# Mutating a minibinder against an M23 family peptidase

Our target is an M23 family peptidase from Flavobacterium.

Target sequence: MGTKKILYIIGGIAITYLFMSTGKAFAKIVNGQKIRGLDGWGSGAFGASRSGGSRKHSGVDVIAAPGQPVLAPFSGTIKRVAMPYADDFSYKGFVIENDTYEAKIFYALLTVPVGSTVVAGAPVATAQNIAAKYGSTMNNHVHFEVRSKSTGALIDPTNLFG

Starting minibinder: MEYEVDDLDEAIELMNSLRKKLGRPPKDKFTIKKRGNKIYMAVMDESENGNPYNVLELTKDPKTGKYKAKFYATVEVRKKHDP

Co-folded model of the target and the binder:
């Protein structure tokens, strides 16, 4: 006999349980998550053309207003700060990992210490104003990319968010 | 972790003190970049796995001339991400 799933709601534990019960690998990293579409600087889709076609987008770009909370994509550990530009350390980001995945998120300022263990969906950073660097024809976003630790391969995360 | 230093010479001493705590050799040459009201002092160790950076972010207090310093111990740096 089947019954409806009963979820225990204990603050953040209840939220984490719901994400785990969806079977999706990742929680959304921004409330109201939308992938950056085509703008004056390109498309935020995984594999989209970059550098005139000589490179491909290594992740997805998620629309985020400056200061918007950025959420942990999975339960794991904040491994280190990651910076997208060797010539401009004012733009930041971080690496988060668990046993299965290593993810890099750019254009986000951590609000928790490096080394923190975090639960999926917990706020861990705030989005930066990347359009200030590139101009108003770029929609503000954070970059999310993820690798399988077992294969080392980039994963297209587009359909893996809960 | 945040620190206070009086000038860039003290920032170099701080960077090398913090590097010593990480078991890294002192350096006398750093990459220095200014962005707005901040100065970034950075170094990469050739012998480190993955060539991680140490980065010191300095914010000058215009009233005192002193710097608030924020240290990033192990930083993964992409040369230039395509947005």
């Amino acid at each position: 006999m089947g019954t409806k799933k009963i979820l225990y709601i204990i603050g953040g534990i209840a939220i984490t349980y719901l994400f785990m019960s969806t079977g999706k690998a990742f929680a959304k990293i921004v409330n109201g998550q939308k992938i950056r579409g085509l703008d004056g600087w390109g498309s935020g889709a995984f594999g989209a053309s970059r550098s005139g076609g000589s490179r491909k987008h290594s992740g997805v770009d998620v629309i985020a207003a400056p200061g918007q909370p950025v959420l942990a994509p999975f339960s794991g550990t904040i491994k280190r700060v990651a910076m997208p530009y060797a010539d401009d350390f004012s733009y930041k980001g971080f690496v988060i990992e668990n046993d299965t995945y290593e993810a890099k998120i750019f254009y986000a300022l951590l609000t928790v210490p490096v080394g923190s263990t975090v639960v999926a969906g917990a706020p861990v950073a705030t989005a930066q104003n990347i359009a200030a660097k590139y101009g108003s024809t770029m929609n503000n976003h954070v970059h999310f990319e993820v690798r399988s630790k077992s294969t080392g391969a980039l994963i297209d995360p587009t359909n893996l968010f809960g | 972790m945040e620190y206070e230093v009086d000038d860039l010479d003290e920032a170099i001493e701080l960077m090398n003190s913090l590097r010593k705590k990480l078991g890294r050799p002192p350096k006398d040459k750093f990459t220095i970049k200014k962005r707005g009201n901040k100065i970034y002092m950075a170094v990469m160790d050739e012998s480190e796995n993955g060539n991680p950076y140490n980065v010191l972010e300095l914010t000058k207090d215009p009233k005192t001339g002193k710097y608030k310093a924020k240290f990033y111990a192990t930083v993964e740096v992409r040369k230039k991400h395509d947005p």

Every structure and every shift in binding here comes from prediction, with nothing measured at the bench.

## T74G

We begin on the binder's fifth strand, where T74, which only grazes target R80 and V81, becomes glycine. The modelled interface improves, and this candidate becomes the parent, the design we build on and compare against.

G74 is just as marginal a contact, but binder N51 now rests against target R80. Removing the threonine side chain may let the neighbouring parts settle closer.

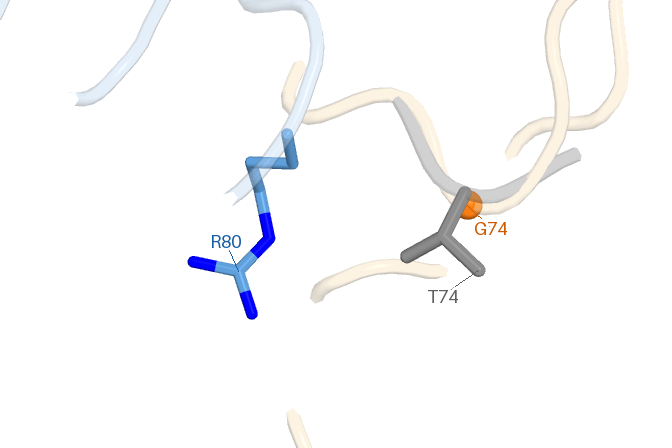
T74G beside target R80, with the old side chain in gray, the new residue in orange and the target in blue. In every panel, a dashed line is a polar contact in that particular model; only those that persist from model to model count as bonds in the text.

## K33Q/K79E

Now two lysines change together. Binder K33, on the second strand, has no lasting contact with the target, while K79, in the tail after the fifth strand, shares a backbone hydrogen bond with target A86. The pair comes out ahead in the prediction, and both mutations carry forward.

Q33 hydrogen-bonds to the backbone of target A86 and F89 and lies against D87 and F89, whereas E79 simply keeps the old bond. Among other shifts, binder Y40 gains a hydrogen bond to target K92, and binder R35 reaches target S90. The glutamine looks the likelier contributor, since an amide suits exposed backbone, but this candidate alone cannot separate the two.

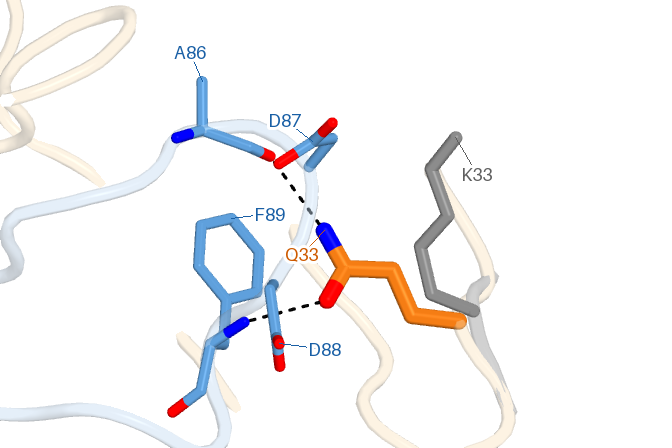
K33Q with target A86, D87, D88 and F89.

## E79Q

What if we neutralize binder E79, whose only link is that backbone bond to target A86? With glutamine, the prediction is essentially level, so the parent stays.

The bond persists, although binder E76 loses its salt bridge to target R80. The negative charge at position 79 appears dispensable, as we might expect for a main-chain contact.

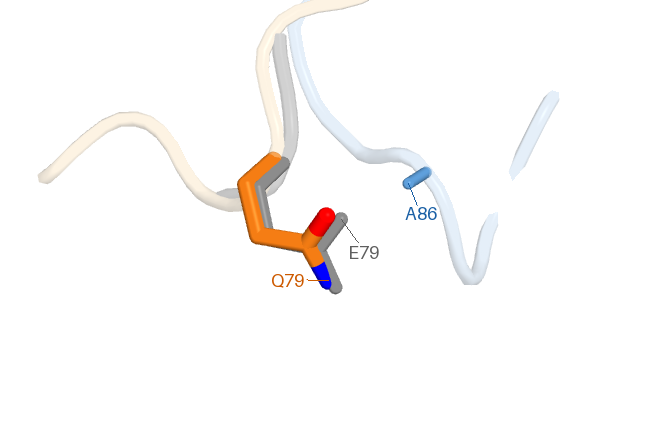
E79Q next to target A86.

## E79W

At the same tail position, tryptophan replaces the glutamate whose backbone meets target A86. This candidate falls far behind in the prediction and is dropped.

No reliable bound arrangement emerges, so we have no contacts to explain why. Perhaps a bulky, rigid ring disturbs the tail where slender polar side chains fit.

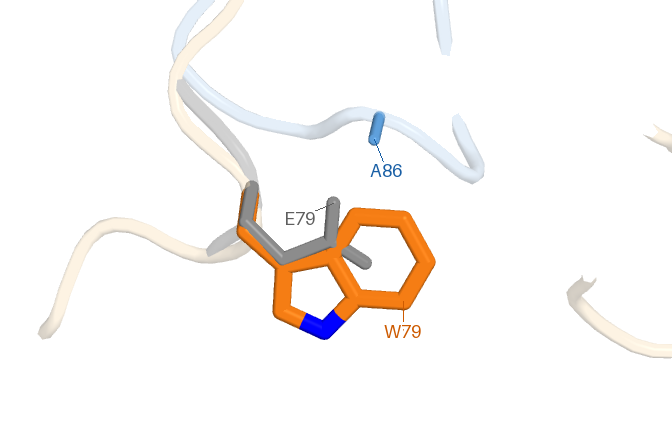
E79W next to target A86.

## V55I

Moving to the binder's fourth strand, we enlarge V55, which sits against target F89, to isoleucine. The modelled interface improves, giving us a new parent.

I55 keeps F89 and also reaches target M83, though a backbone hydrogen bond from binder G74 to target R80 goes. The extra carbon probably fills space between the target's hydrophobic side chains.

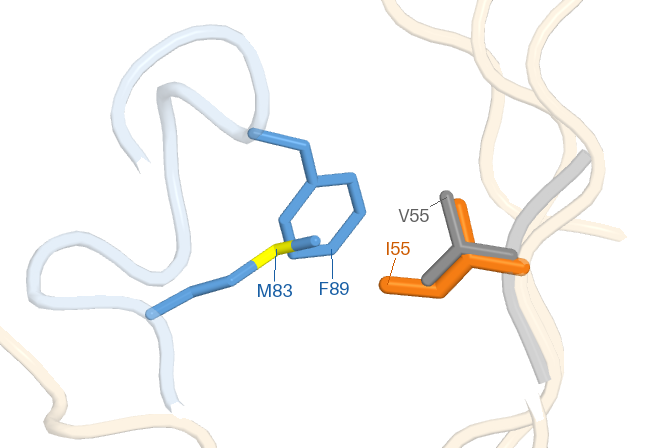
V55I with target M83 and F89.

## Y40M/R78L

Here binder Y40 becomes methionine and R78 becomes leucine. Y40, on the third strand, touches target F89 and S90 and hydrogen-bonds to K92. R78, in the tail, bonds through its backbone to target M83 and A86, lies along P84 and F106, and forms a salt bridge with E145, despite the nearby positive charge of K104. The modelled interface deteriorates sharply, and we keep the parent.

M40 retains only F89. L78 preserves the backbone bonds and packing but cannot pair with E145. Lost polar interactions are a plausible cause, though we cannot divide the blame between the mutations.

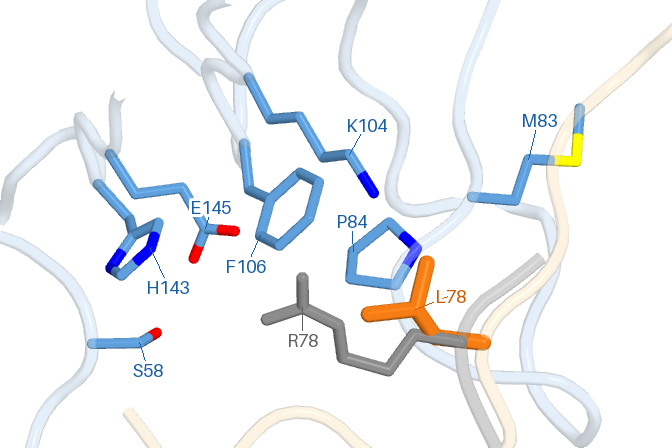
R78L among target residues including M83, P84, K104, F106 and E145.

## R78K/H81Y

This candidate puts lysine at binder R78, the partner of target E145, and tyrosine at binder H81. That tail histidine nestles against target P84, F106 and H143, hydrogen-bonding to H143 and, through its backbone, to P84. The pair comes out behind in the prediction, so neither mutation is kept.

Y81 reproduces the histidine's contacts, but K78 misses E145 despite its positive charge. Binder D82 also loses its salt bridge to target R55. Arginine's reach may matter, or the larger ring may displace the tail.

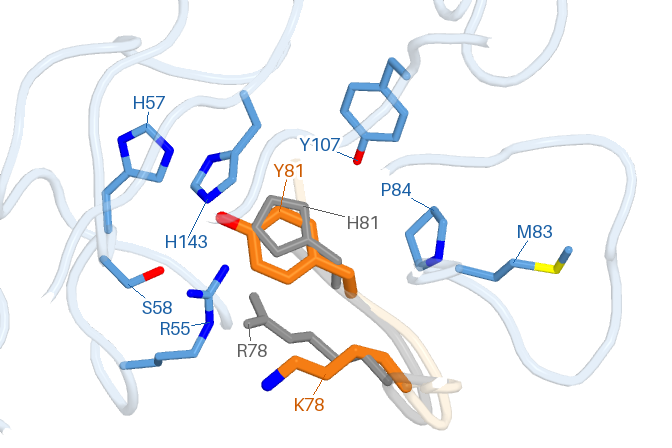
R78K/H81Y with target residues including R55, M83, P84, Y107 and H143.

## Y40K

Next we change binder Y40 alone, putting lysine where the ring meets target F89, S90 and K92. The prediction puts this candidate far behind, and the parent stands.

K40 touches only F89, and binder Y53 and Y72 lose their contacts with target F89 and K92, respectively. Like methionine earlier, lysine fails to hold S90 and K92, which suggests that tyrosine's ring and hydroxyl help organize this patch.

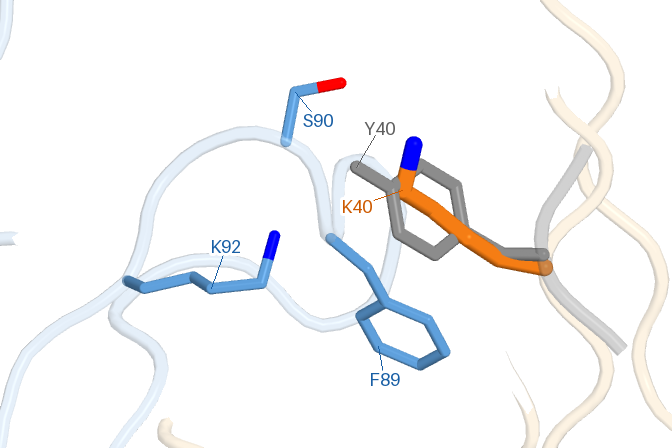
Y40K with target F89, S90 and K92.

## H81N

Back in the tail, asparagine replaces binder H81, the ring lying against target P84, F106 and H143. The modelled interface deteriorates, so histidine stays.

N81 touches target P84, Y85 and F106 and hydrogen-bonds to Y107, but it gives up H143 and the backbone bond to P84. Both histidine and tyrosine make those contacts, so a ring may be what seats the residue there.

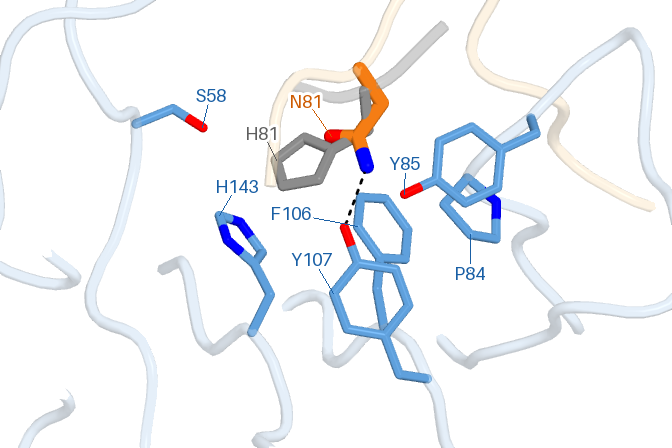
H81N with target residues including P84, Y85, F106, Y107 and H143.

## E76I

Binder E76, on the fifth strand, forms salt bridges with target R80 and K104, touches R80 and A82, and pairs its backbone with V81 and M83. We make it isoleucine. The modelled interface is about as good as before, and the parent is retained.

The salt bridges and the A82 contact vanish, while the backbone pairing and the packing against R80 survive. Binder G74 also regains its bond to R80. The backbone may matter more than the charge here, as exposed salt bridges often contribute little.

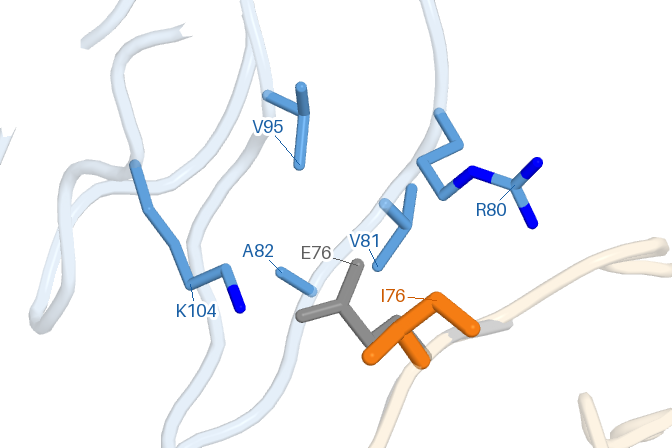
E76I with target R80, V81, A82, V95 and K104.

## I55F/V77W

Now we introduce aromatic rings at binder I55, which touches target M83 and F89, and at binder V77, which touches target A86 and F89 from the fifth strand. The result is a large deterioration in the modelled interface, and both mutations are discarded.

F55 keeps its partners, but W77 loses F89. That target ring now meets binder T31 and M44 and leaves binder Y53, while the bond between binder Y40 and target K92 breaks. This looks like overcrowding, to which either mutation could contribute.

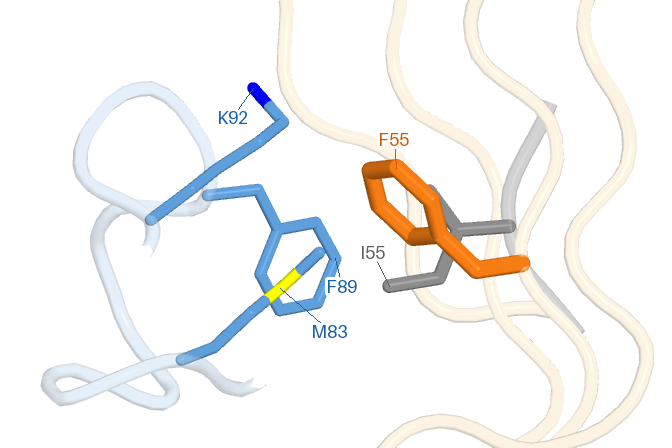
I55F with target M83, F89 and K92.

## V75I

Also on the fifth strand, binder V75 rests on target V81 and M83, and we lengthen it to isoleucine. Candidate and parent come out roughly even in the prediction, so valine remains.

I75 has the same partners, and binder Y72 picks up target M83. There seems to be room for an extra carbon, but little to gain from it.

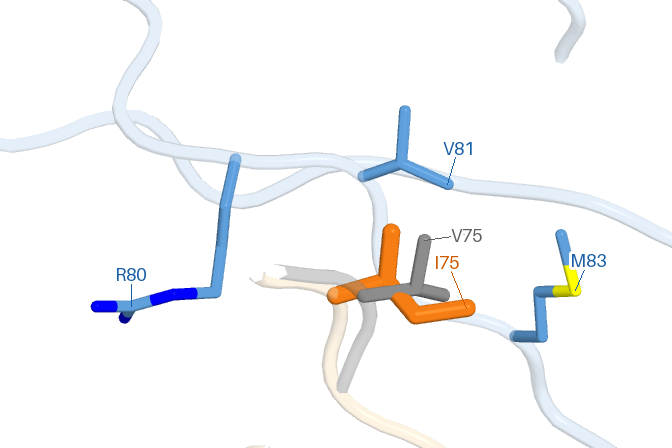
V75I with target R80, V81 and M83.

## R35E/V77A

Here we reverse the charge of binder R35 and trim V77 to alanine. From the second strand, R35 forms a salt bridge with target D88, bonds to the backbone of D87 and touches S90, while V77 covers target A86 and F89. In the prediction the pair trails by a wide margin, leaving the parent in place.

The modelling yields no trustworthy complex, so contacts cannot tell us why. Glutamate could repel D88, and alanine could leave a gap beside F89.

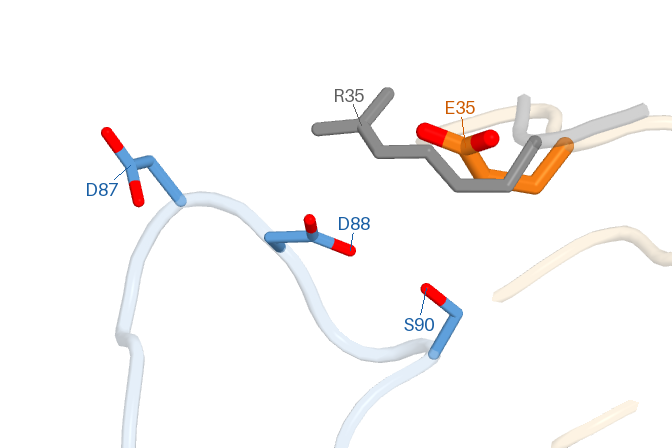
R35E with target D87, D88 and S90.

## E79K

We now return binder E79, with its backbone bond to target A86, to the original lysine. The modelled interface holds steady, and the parent keeps its glutamate.

The contacts are unchanged, so either charge seems acceptable. This reversal also suggests that Q33 supplies the predicted gain of K33Q/K79E.

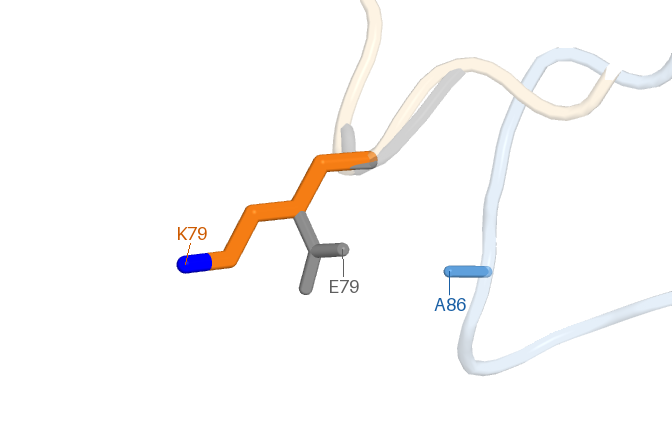
E79K next to target A86.

## I55L

Leucine takes the place of binder I55, which spans target M83 and F89, changing the shape without changing the size. This candidate comes out behind in the prediction, so isoleucine stays.

L55 holds F89 but loses M83, which binder V77 now touches. Binder Y40 loses its bond to target K92, and binder Y53 and Y72 shed contacts too. Isoleucine's branching apparently fits this space better.

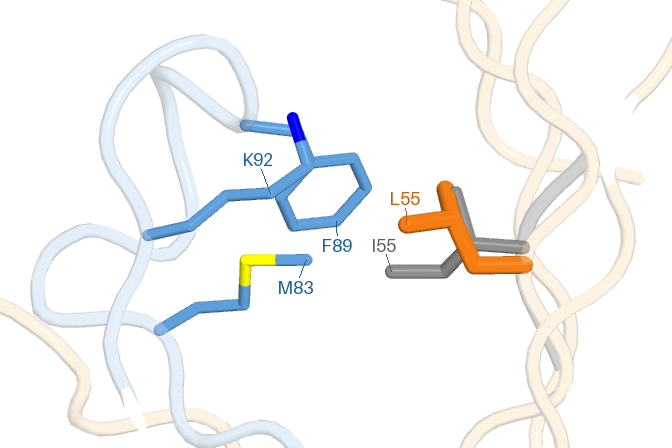
I55L with target M83, F89 and K92.

## K33Q/V55I/T74G/K79E

The best design overall carries K33Q/V55I/T74G/K79E. It comes out far ahead of the start in the prediction, and its interface is modelled with confidence.

Final sequence: MEYEVDDLDEAIELMNSLRKKLGRPPKDKFTIQKRGNKIYMAVMDESENGNPYNILELTKDPKTGKYKAKFYAGVEVREKHDP

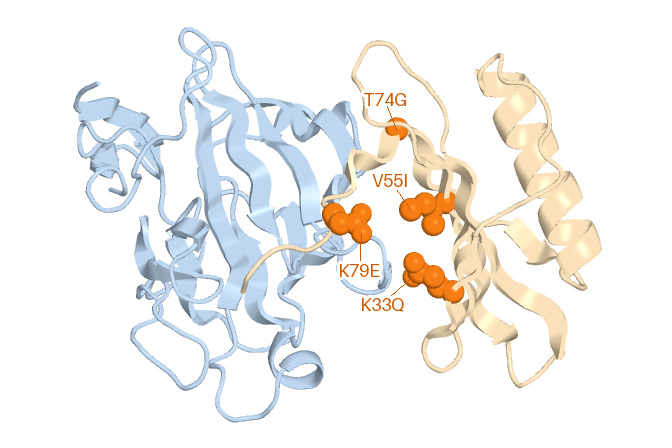
The whole final complex, with the target in pale blue, the binder in pale orange and the side chains changed by K33Q/V55I/T74G/K79E as orange spheres.

So what does this target want? The predictions favor closely fitted hydrophobic side chains around target M83 and F89, with isoleucine at binder position 55 and valine retained at 77. Around that patch they favor polar groups that engage the target's loop from A86 to K92: glutamine at binder 33, tyrosine at 40 and probably arginine at 35. Near target R80, glycine is preferred to threonine at binder 74.

The binder's fifth strand and tail hold the target's backbone through positions 76, 78, 79 and 81. Histidine is favored at 81, facing target H143, and probably arginine at 78, facing target E145, although binder 35, 77 and 78 are only ever changed alongside another position. Charge seems to matter little at binder 76 and 79, and 75 accepts valine or isoleucine.

The predictions argue against tryptophan at binder 79, paired aromatic bulk at 55 and 77, and substitutions that give up the polar contacts of Y40 or H81.